Designing a helical minibinder against an archaeal HEPN domain protein

An arginine on one of the target's helices offers a binder two kinds of chemistry: a long hydrocarbon stem to pack against and a charged tip to pair with. The starting design, a 65-residue minibinder with three helices, uses both. Its target is a HEPN domain-containing protein from a Micrarchaeota archaeon.

Target sequence: MLELSKASKLICDAFKERDQRKMRRANDTIMTLSASRFSKEMYELAVYSYVLSKVLSKPRFMSKKYSATHKEIQAILNSMVRDAKKRDKKAFRVAVKGLRTSIQTLESRDSRYIKTMIEKGRLKTAATLYAQGLSLSTASKLTGVESQEIMDYAGKTRMFDRVTGGKSLASRIDYARKMLLGGV

Starting binder: SLEATVKMLENMTIKQLKKYLRSLERQYAKYQRDGLSKREKRIGFAIFVMIVYVQIAINYKEEQQ

The two are predicted to dock like this:
């Protein structure tokens, strides 16, 4: 619950500010937290922080016609922070479900965008779990994403080349080997 | 061995690495179907691992430019 409180606050603060870059950083942090201490709730925050980062990047979703929806999302995010602090798992899960519903009203004309962003968020989360040390089998089971799809995404997005700046080629390849082969 | 693989990739130019990557991607495509045997899954995974290493080598060499 402490990790969920931290994650919820990161999302809440970024959305309050309508700050796309801050939401993207929140998403990166939450995906890392998911890899170190996985839970279904943390996974959902990883997916929805990704979706919100895309929503904040699109002027059409930031228009005045969505003002009521933005207020609703903010209120739900505030309640998520409180529910996580109180360790109220049931209320937290209800709030996450409400968040999903509220986000979907942003796409009354083109529901495929939000659905597509949710799918991409799940894929990015699964690939991040794998890149950070979980087995393909485990990442697949936890996220519902097919193992082959995880491998294809991670390879194409350079997920395994996360060790940068000044590192030798040997060190970078050894890191990737450990990630891919589980340390063999 | 890992050392042999690293040595091979270090000795390749960016142009050679990109050509090798395209060849590996063509080979990998044969293993992206349903109904793969256990052996075929193992081979596909080995090709995927090499793709990742080659991508890392390309990135590394581009940083050196």
């Amino acid at each position: 619950m402490l990790e969920l409180s931290k994650a919820s606050k990161l999302i809440c603060d970024a959305f309050k500010e309508r700050d796309q870059r801050k939401m993207r950083r929140a998403n990166d942090t939450i995906m890392t937290l998911s890899a170190s201490r996985f839970s279904k709730e943390m996974y959902e925050l990883a997916v929805y922080s990704y979706v919100l980062s895309k929503v904040l990047s699109k002027p059409r979703f930031m228009s005045k016609k969505y003002s009521a929806t933005h207020k609703e999302i903010q209120a739900i995010l505030n309640s998520m922070v409180r529910d996580a602090k109180k360790r109220d798992k049931k209320a937290f899960r209800v709030a996450v479900k409400g968040l999903r519903t509220s986000i979907q009203t942003l796409e009354s004309r083109d529901s495929r965008y939000i659905k597509t962003m949710i799918e991409k968020g799940r894929l990015k989360t699964a690939a991040t779990l794998y890149a950070q040390g979980l087995s393909l089998s485990t990442a697949s089971k936890l996220t519902g994403v097919e193992s082959q799809e995880i491998m294809d995404y991670a390879g194409k997005t350079r997920m395994f080349d996360r060790v940068t700046g000044g590192k030798s080629l040997a060190s970078r390849i050894d890191y990737a080997r450990k990630m891919l082969l589980g340390g063999v | 061995s890992l050392e042999a693989t690293v040595k091979m990739l270090e000795n390749m130019t960016i142009k050679q690495l990109k050509k090798y990557l395209r060849s590996l991607e063509r080979q990998y495509a044969k293993y992206q179907r349903d109904g793969l045997s256990k052996r075929e899954k193992r081979i596909g995974f080995a090709i995927f691992v090499m793709i990742v290493y080659v991508q890392i080598a390309i990135n590394y060499k581009e940083e050196q430019q």

The arginine is target Arg172, which lies against binder Ile56 and Tyr60 and forms a salt bridge with Glu63. Nearby, the binder's first and third helices cover target Leu169, Ile173, Leu180 and Leu181. All structures and outcomes here come from computation, not from experiment. Each candidate is compared with the parent sequence, the best design up to that point.

The first candidate combines Q32E, in a binder loop, with Q55S, in the third helix, and ranks higher. Originally Gln32 hydrogen-bonds to target Asp152, and Gln55 to the backbone of target Gly155. Both bonds disappear as the binder settles into a different pose. Ser55 now rests on target Ser36, Glu32 grazes target Leu2, Ser5 and Lys85, and binder Val6 gains contact with target Leu169. A small side chain at 55 and an acid near a lysine may suit this placement, but their contributions cannot be separated. This candidate becomes the parent sequence.

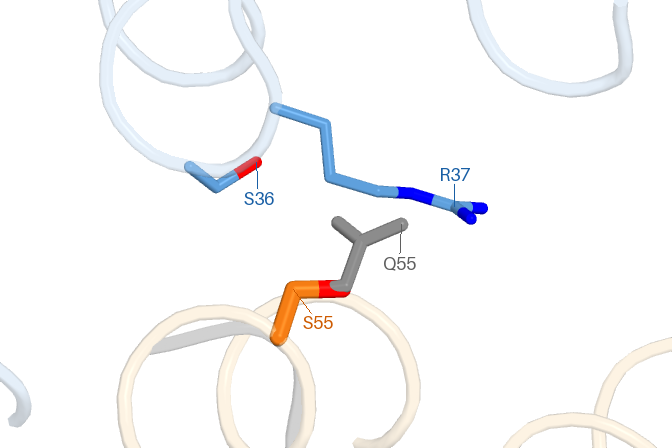
Q55S near target Ser36 and Arg37, with the earlier binder overlaid on the new pose; in close-ups the old side chain is gray, the new one orange and target residues blue. Only one of the repeated predictions is pictured each time, with dashes for its possible hydrogen bonds; some don't hold up in repeat predictions, and the text doesn't count them.

With Y28R, in the second helix, predicted binding is reduced. Binder Tyr28 lies against target Leu2, whereas the arginine meets target Tyr130 in a shifted pose that also brings binder Phe48 onto target Tyr130 and Ala131. An aromatic ring is probably a better partner for the leucine than a flexible, charged side chain. Tyr28 stays.

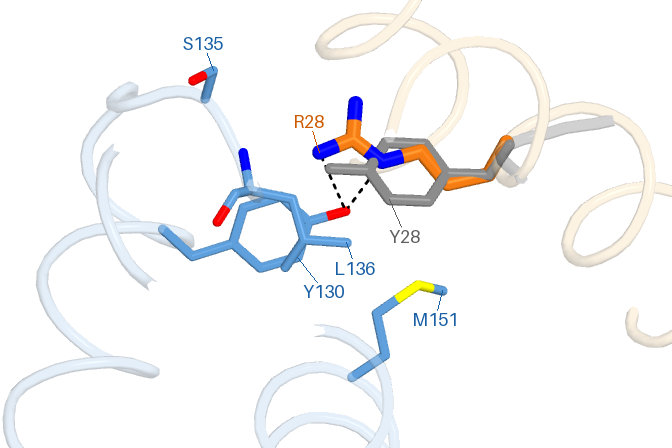
Y28R overlaid on the new pose, with target Tyr130, Ser135, Leu136 and Met151.

The pair L9M and E25L ranks lower than the parent sequence. In the first helix, Met9 packs against target Ile173, which Leu9 only brushes. In the second, Glu25 has a salt bridge to target Arg37, though it also sits near the like charge of target Glu3; Leu25 finds no lasting partner. The binder moves, adding contacts with target Ile173 and Leu180 while its Glu10 leaves target Leu169. The lost salt bridge is a plausible cause, though the pair cannot establish this. Neither substitution is kept.

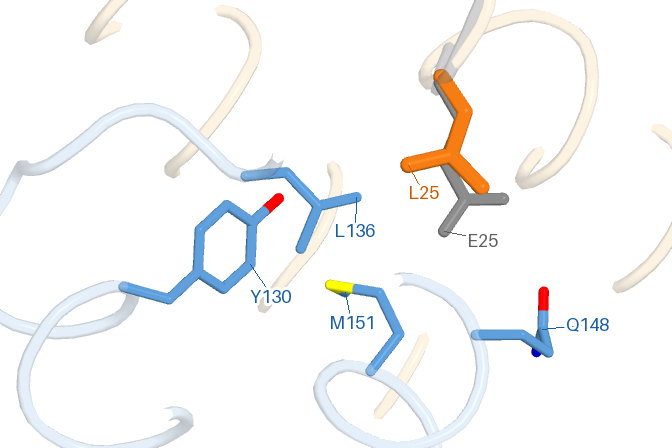
E25L overlaid on the new pose, with target Tyr130, Leu136, Gln148 and Met151.

Combining V6L and S55L reduces predicted binding. Binder Val6 touches target Leu169, Ala170 and Ile173, but the longer leucine misses Leu169. Leu55 gives up the serine's contact with target Ser36 and makes no stable replacement. As the pose changes, binder Ile56 reaches target Ile173, while binder Leu2 loses target Asp174 and Glu10 loses target Leu169. Extra bulk at either position may prevent a close fit, and both are left as they were.

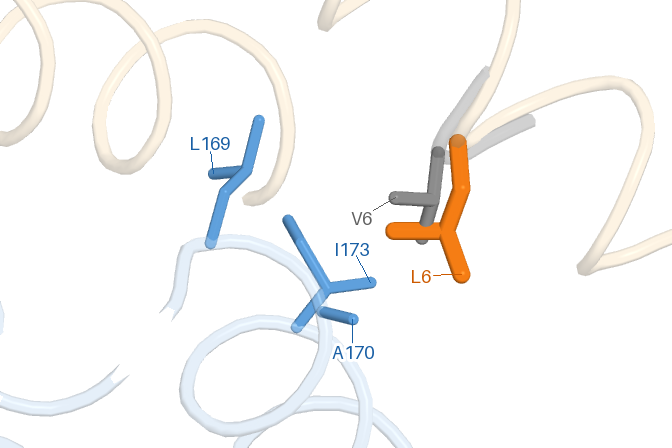
V6L overlaid on the new pose, with target Leu169, Ala170 and Ile173.

The candidate carrying F48W, in the third helix, ranks lower. In the parent sequence, Phe48 packs against target Lys6 and Leu33. Tryptophan loses these contacts and only skims target Leu180. Its larger ring system apparently cannot occupy the same space, so a bigger hydrophobic residue need not give more packing. Phe48 is retained.

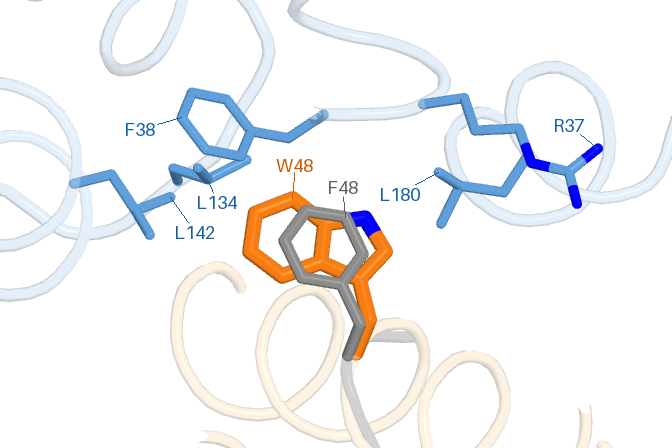
F48W overlaid on the new pose, with target Arg37, Phe38, Leu134, Leu142 and Leu180.

L21Q, in the second helix, improves predicted binding. Leu21 makes only glancing contact with target Arg37, while glutamine forms a hydrogen bond to it. Binder Phe45 also gains packing on target Leu180. An amide oxygen can accept a hydrogen bond from arginine, which leucine cannot do, and this likely suits a polar part of the site. Gln21 enters the parent sequence.

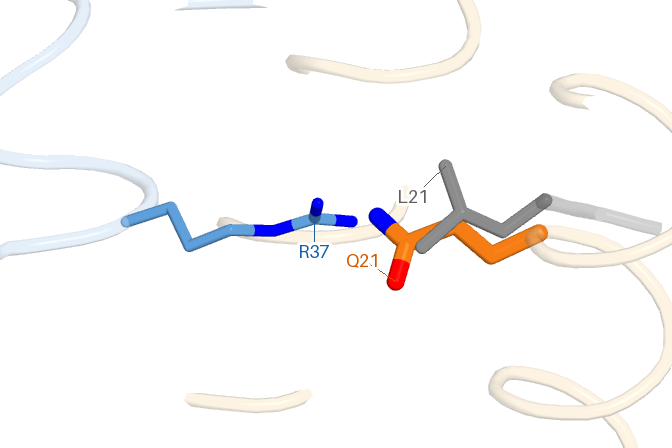
L21Q beside target Arg37.

Tested alone, L9M leaves predicted binding essentially unchanged. Methionine again turns a light touch on target Leu169 and Ile173 into firmer packing on Ile173, but binder Glu10 loses target Leu169 and Phe45 loses target Leu180. The gain and losses seem to cancel, and Leu9 stays. This points to E25L as the costly half of the earlier pair, although the parent sequence has changed since then.

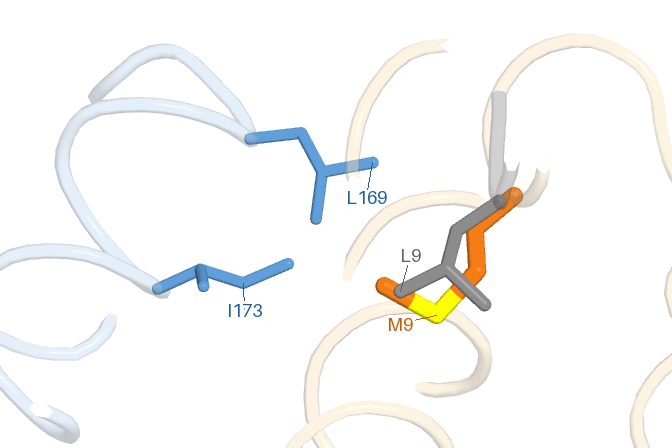
L9M beside target Leu169 and Ile173.

V49T, in the third helix, ranks about level with the parent sequence. Both valine and threonine pack on target Leu180. They have nearly the same branched shape, so shape may matter more here than the exchange of a methyl for a hydroxyl. With nothing gained, Val49 remains.

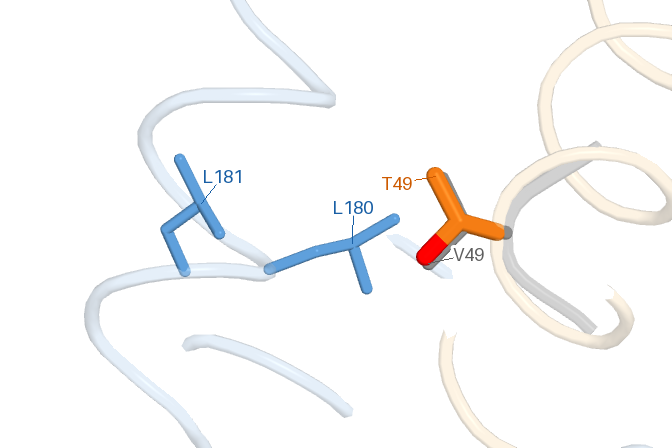
V49T beside target Leu180 and Leu181.

Together, L9I and I51E rank far lower. In the parent sequence, Leu9 lies at the fringe of target Leu169 and Ile173, and Ile51, in the third helix, lightly touches target Leu2, Glu3 and Arg37. The candidate yields no reliable model of the complex, and such faint starting contacts do not explain why. A branch next to the backbone at 9 or a new charge at 51 could disturb the binder's own helices. Both are discarded.

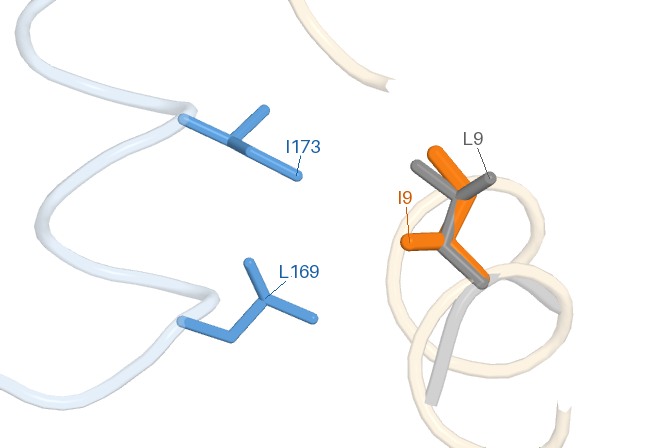
L9I placed on the parent's pose, with target Leu169 and Ile173.

E32T sharply reduces predicted binding. Glu32 lies loosely against target Leu2, Ser5, Lys85 and Arg87, whereas threonine ends up on target Gln148 in an altered pose. Binder Phe48 gains target Leu180, but the hydrogen bond from Gln21 to target Arg37 is lost, as is Glu25's packing on target Leu2. The acid may help position the binder through attraction to the lysine and arginine, even without close contact. Glu32 is kept.

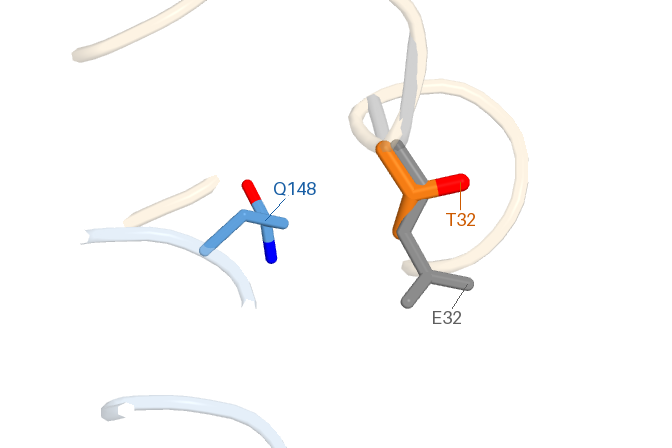
E32T overlaid on the new pose, with target Gln148.

The candidate with V52L, in the third helix, ranks much lower. Val52 packs on target Leu180, but leucine reaches target Leu33 instead. Binder Val49 also loses Leu180, and Glu25 leaves target Leu2; a new contact between Ile56 and target Ile173 does not compensate. The space seems suited to the compact valine, which is retained.

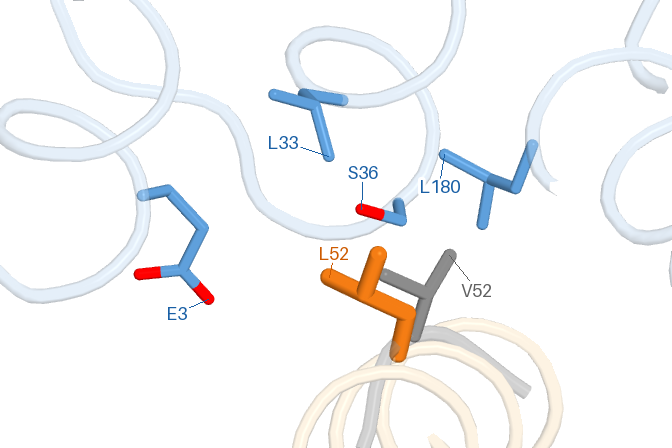
V52L among target Glu3, Leu33, Ser36 and Leu180.

Predicted binding is about the same with L2F, at the start of the binder's first helix. Leucine lies against target Asp174 and Arg177, and phenylalanine keeps both while adding target Ile173. Binder Ile56 also reaches Ile173, but Val6 loses target Leu169. This end of the helix appears to have room for a ring without profiting from it, so the leucine stays.

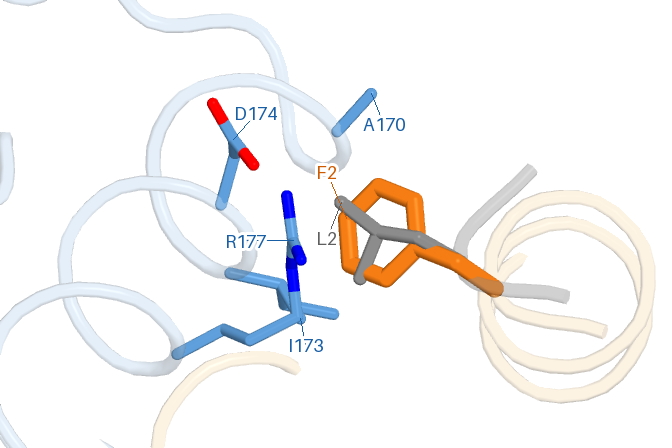
L2F beside target Ala170, Ile173, Asp174 and Arg177.

N59D, in the third helix, ranks far below the parent sequence. Asn59 hydrogen-bonds to the target backbone at Ala35 and Ser36, while aspartate holds no steady contact. The pose shifts, separating binder Gln21 from target Arg37 and Glu25 from target Leu2. Asparagine can donate hydrogen bonds to backbone carbonyls, which a charged aspartate would repel, and this probably explains the large effect of so similar a shape. Asn59 remains.

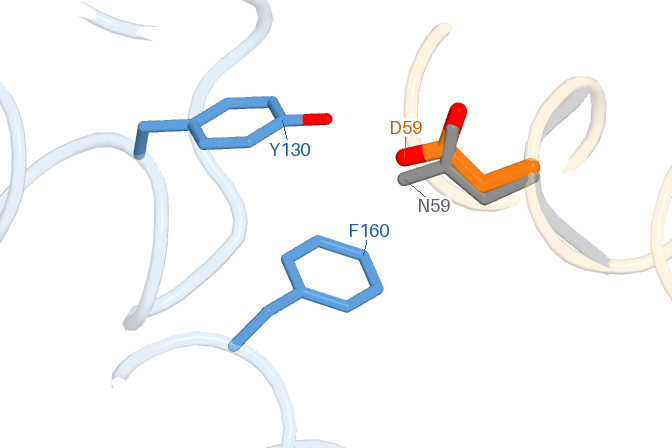
N59D overlaid on the new pose, with target Tyr130 and Phe160.

With L9V and Y28L, predicted binding is greatly reduced. These replace Leu9, on the margin of target Leu169 and Ile173, and Tyr28, which covers target Leu2. No dependable pose emerges. The result fits a preference for the ring at 28, but both candidates with a residue branched next to the backbone at 9 have fared badly too. Neither substitution can be singled out, and neither is adopted.

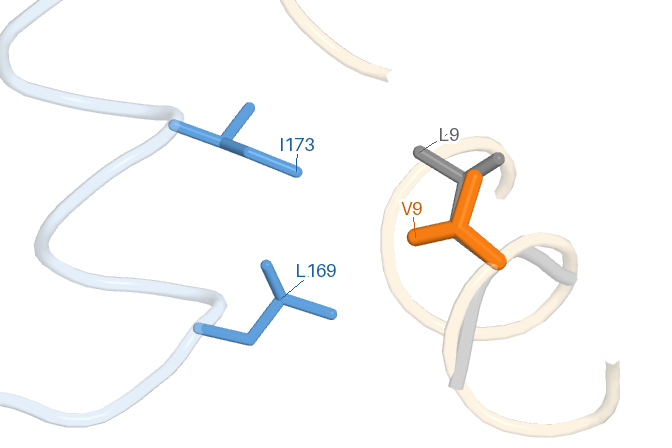
L9V placed on the parent's pose, with target Leu169 and Ile173.

E10M, in the first helix, ranks higher. Both glutamate and methionine pack on target Leu169, but methionine offers a nonpolar surface and avoids holding a charge against the leucine. Binder Glu25 also no longer sits close to target Glu3. Better matched packing and relief of that repulsion may each contribute. Met10 joins the parent sequence.

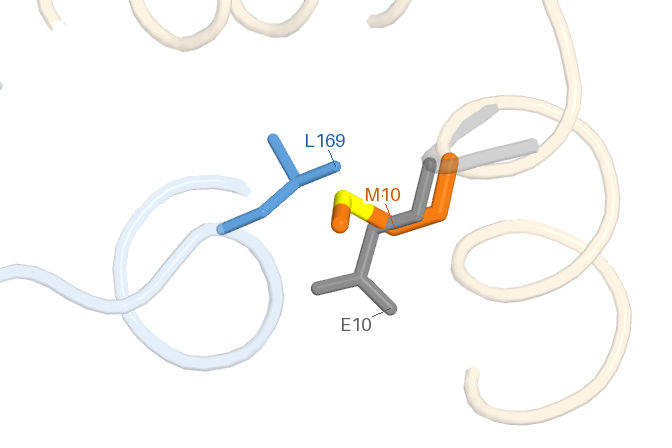
E10M beside target Leu169.

Y60R with E63D, at the end of the third helix, ranks much lower. Tyr60 spreads across target Ser168, Leu169 and Arg172, and Glu63 forms the salt bridge to that arginine. The candidate cannot be placed on the target with confidence. Arg60 would bring a positive charge beside Arg172, and the shorter Asp63 might not reach it; either could be responsible. Both original residues stay.

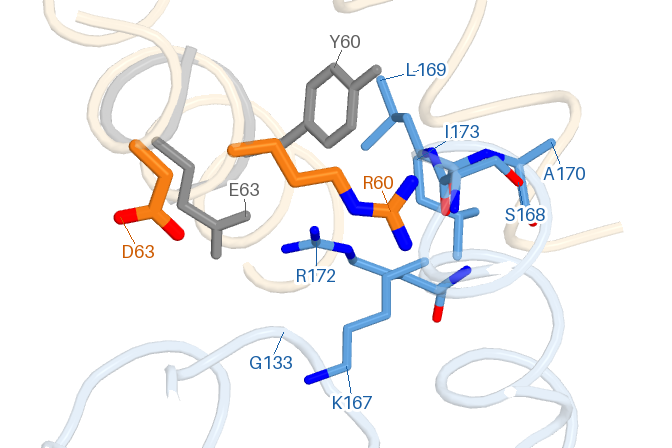
Y60R and E63D placed on the parent's pose, with target Gly133, Lys167, Ser168, Leu169, Ala170, Arg172 and Ile173.

E32K brings a large reduction in predicted binding. In the current parent sequence, Glu32 forms a salt bridge with target Arg87. Lysine instead hovers near target Gln148 and Asp152 as the binder shifts. Binder Phe48 trades target Lys6 for Leu180 and Asn59 bonds to target Asp161, while Glu25 loses its bridge to target Arg37 and Tyr28 leaves target Leu2. Together with the threonine result, this suggests that a negative charge at 32 helps hold the pose. Glu32 is retained.

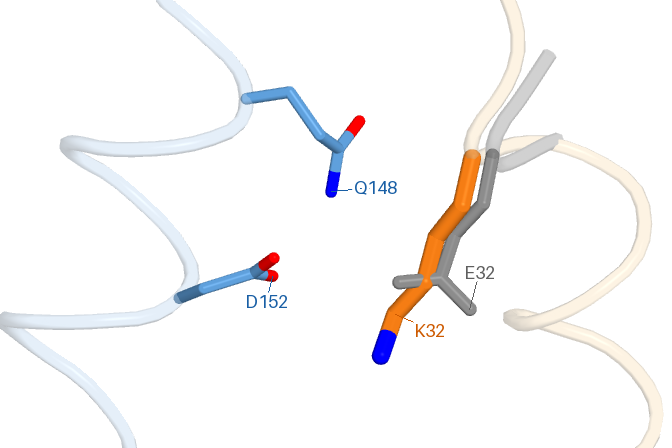
E32K overlaid on the new pose, with target Gln148 and Asp152.

D34I, in the same loop, ranks far lower. Asp34 only grazes target Lys85, while isoleucine packs on target Arg93 in a displaced pose. Binder Glu25 and Glu32 lose their salt bridges to target Arg37 and Arg87, and Tyr28 loses target Leu2. The slight original contact hardly accounts for this; aspartate may shape the loop or add attraction to a basic surface. Asp34 stays.

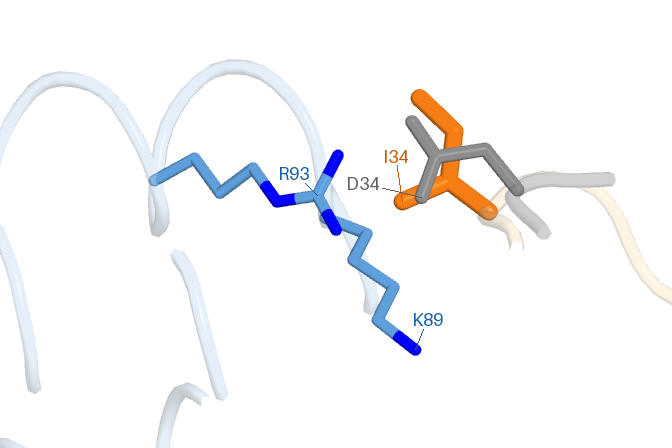
D34I overlaid on the new pose, with target Lys89 and Arg93.

The best design overall carries E10M, L21Q, Q32E and Q55S. It ranks far higher than the starting design, and its interface is modelled with confidence.

Final binder: SLEATVKMLMNMTIKQLKKYQRSLERQYAKYERDGLSKREKRIGFAIFVMIVYVSIAINYKEEQQ

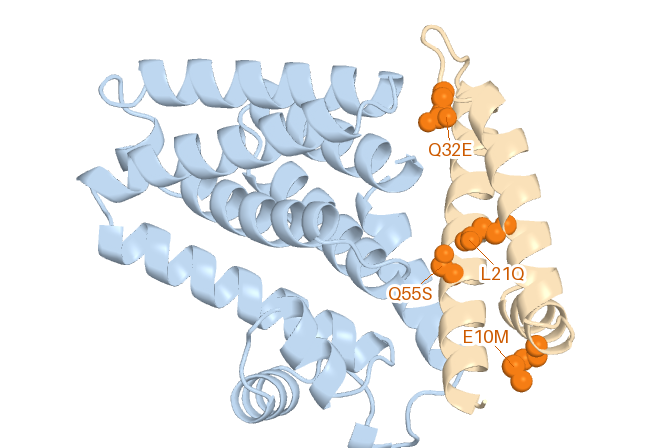
The final complex, with the target in pale blue, the binder in pale orange and side chains that differ from the start as orange spheres.

For this target, the predictions favor closely fitted nonpolar side chains over Leu169, Ile173 and Leu180. The binder supplies Leu2, Val6 and Met10 from its first helix, and Phe45, Val49, Val52, Tyr53 and Ala57 from its third. Phenylalanine is tolerated at 2, methionine at 9 and threonine at 49, but position 52 prefers valine to leucine. Phe48 and Tyr28 provide rings against the target's N-terminal helix, while Ile56, Tyr60 and Glu63 engage the stem and charge of target Arg172.

Elsewhere the predictions favor specific polar partners: binder Asn59 for the target backbone at Ala35 and Ser36, the small Ser55 beside it, Glu25 for target Arg37, and Glu32 with Asp34 toward target Lys85 and Arg87. Glutamine is preferred to leucine at 21, although its hydrogen bond to Arg37 is not evident in the final model. The changes to avoid are extra bulk at 48 or 52, arginine at 28, aspartate at 59 and removal of the loop's acids. The substitutions at 6, 25, 51, 55, 60 and 63 that rank lower, like the branched residues at 9, were tested only in pairs and warrant caution on weaker evidence.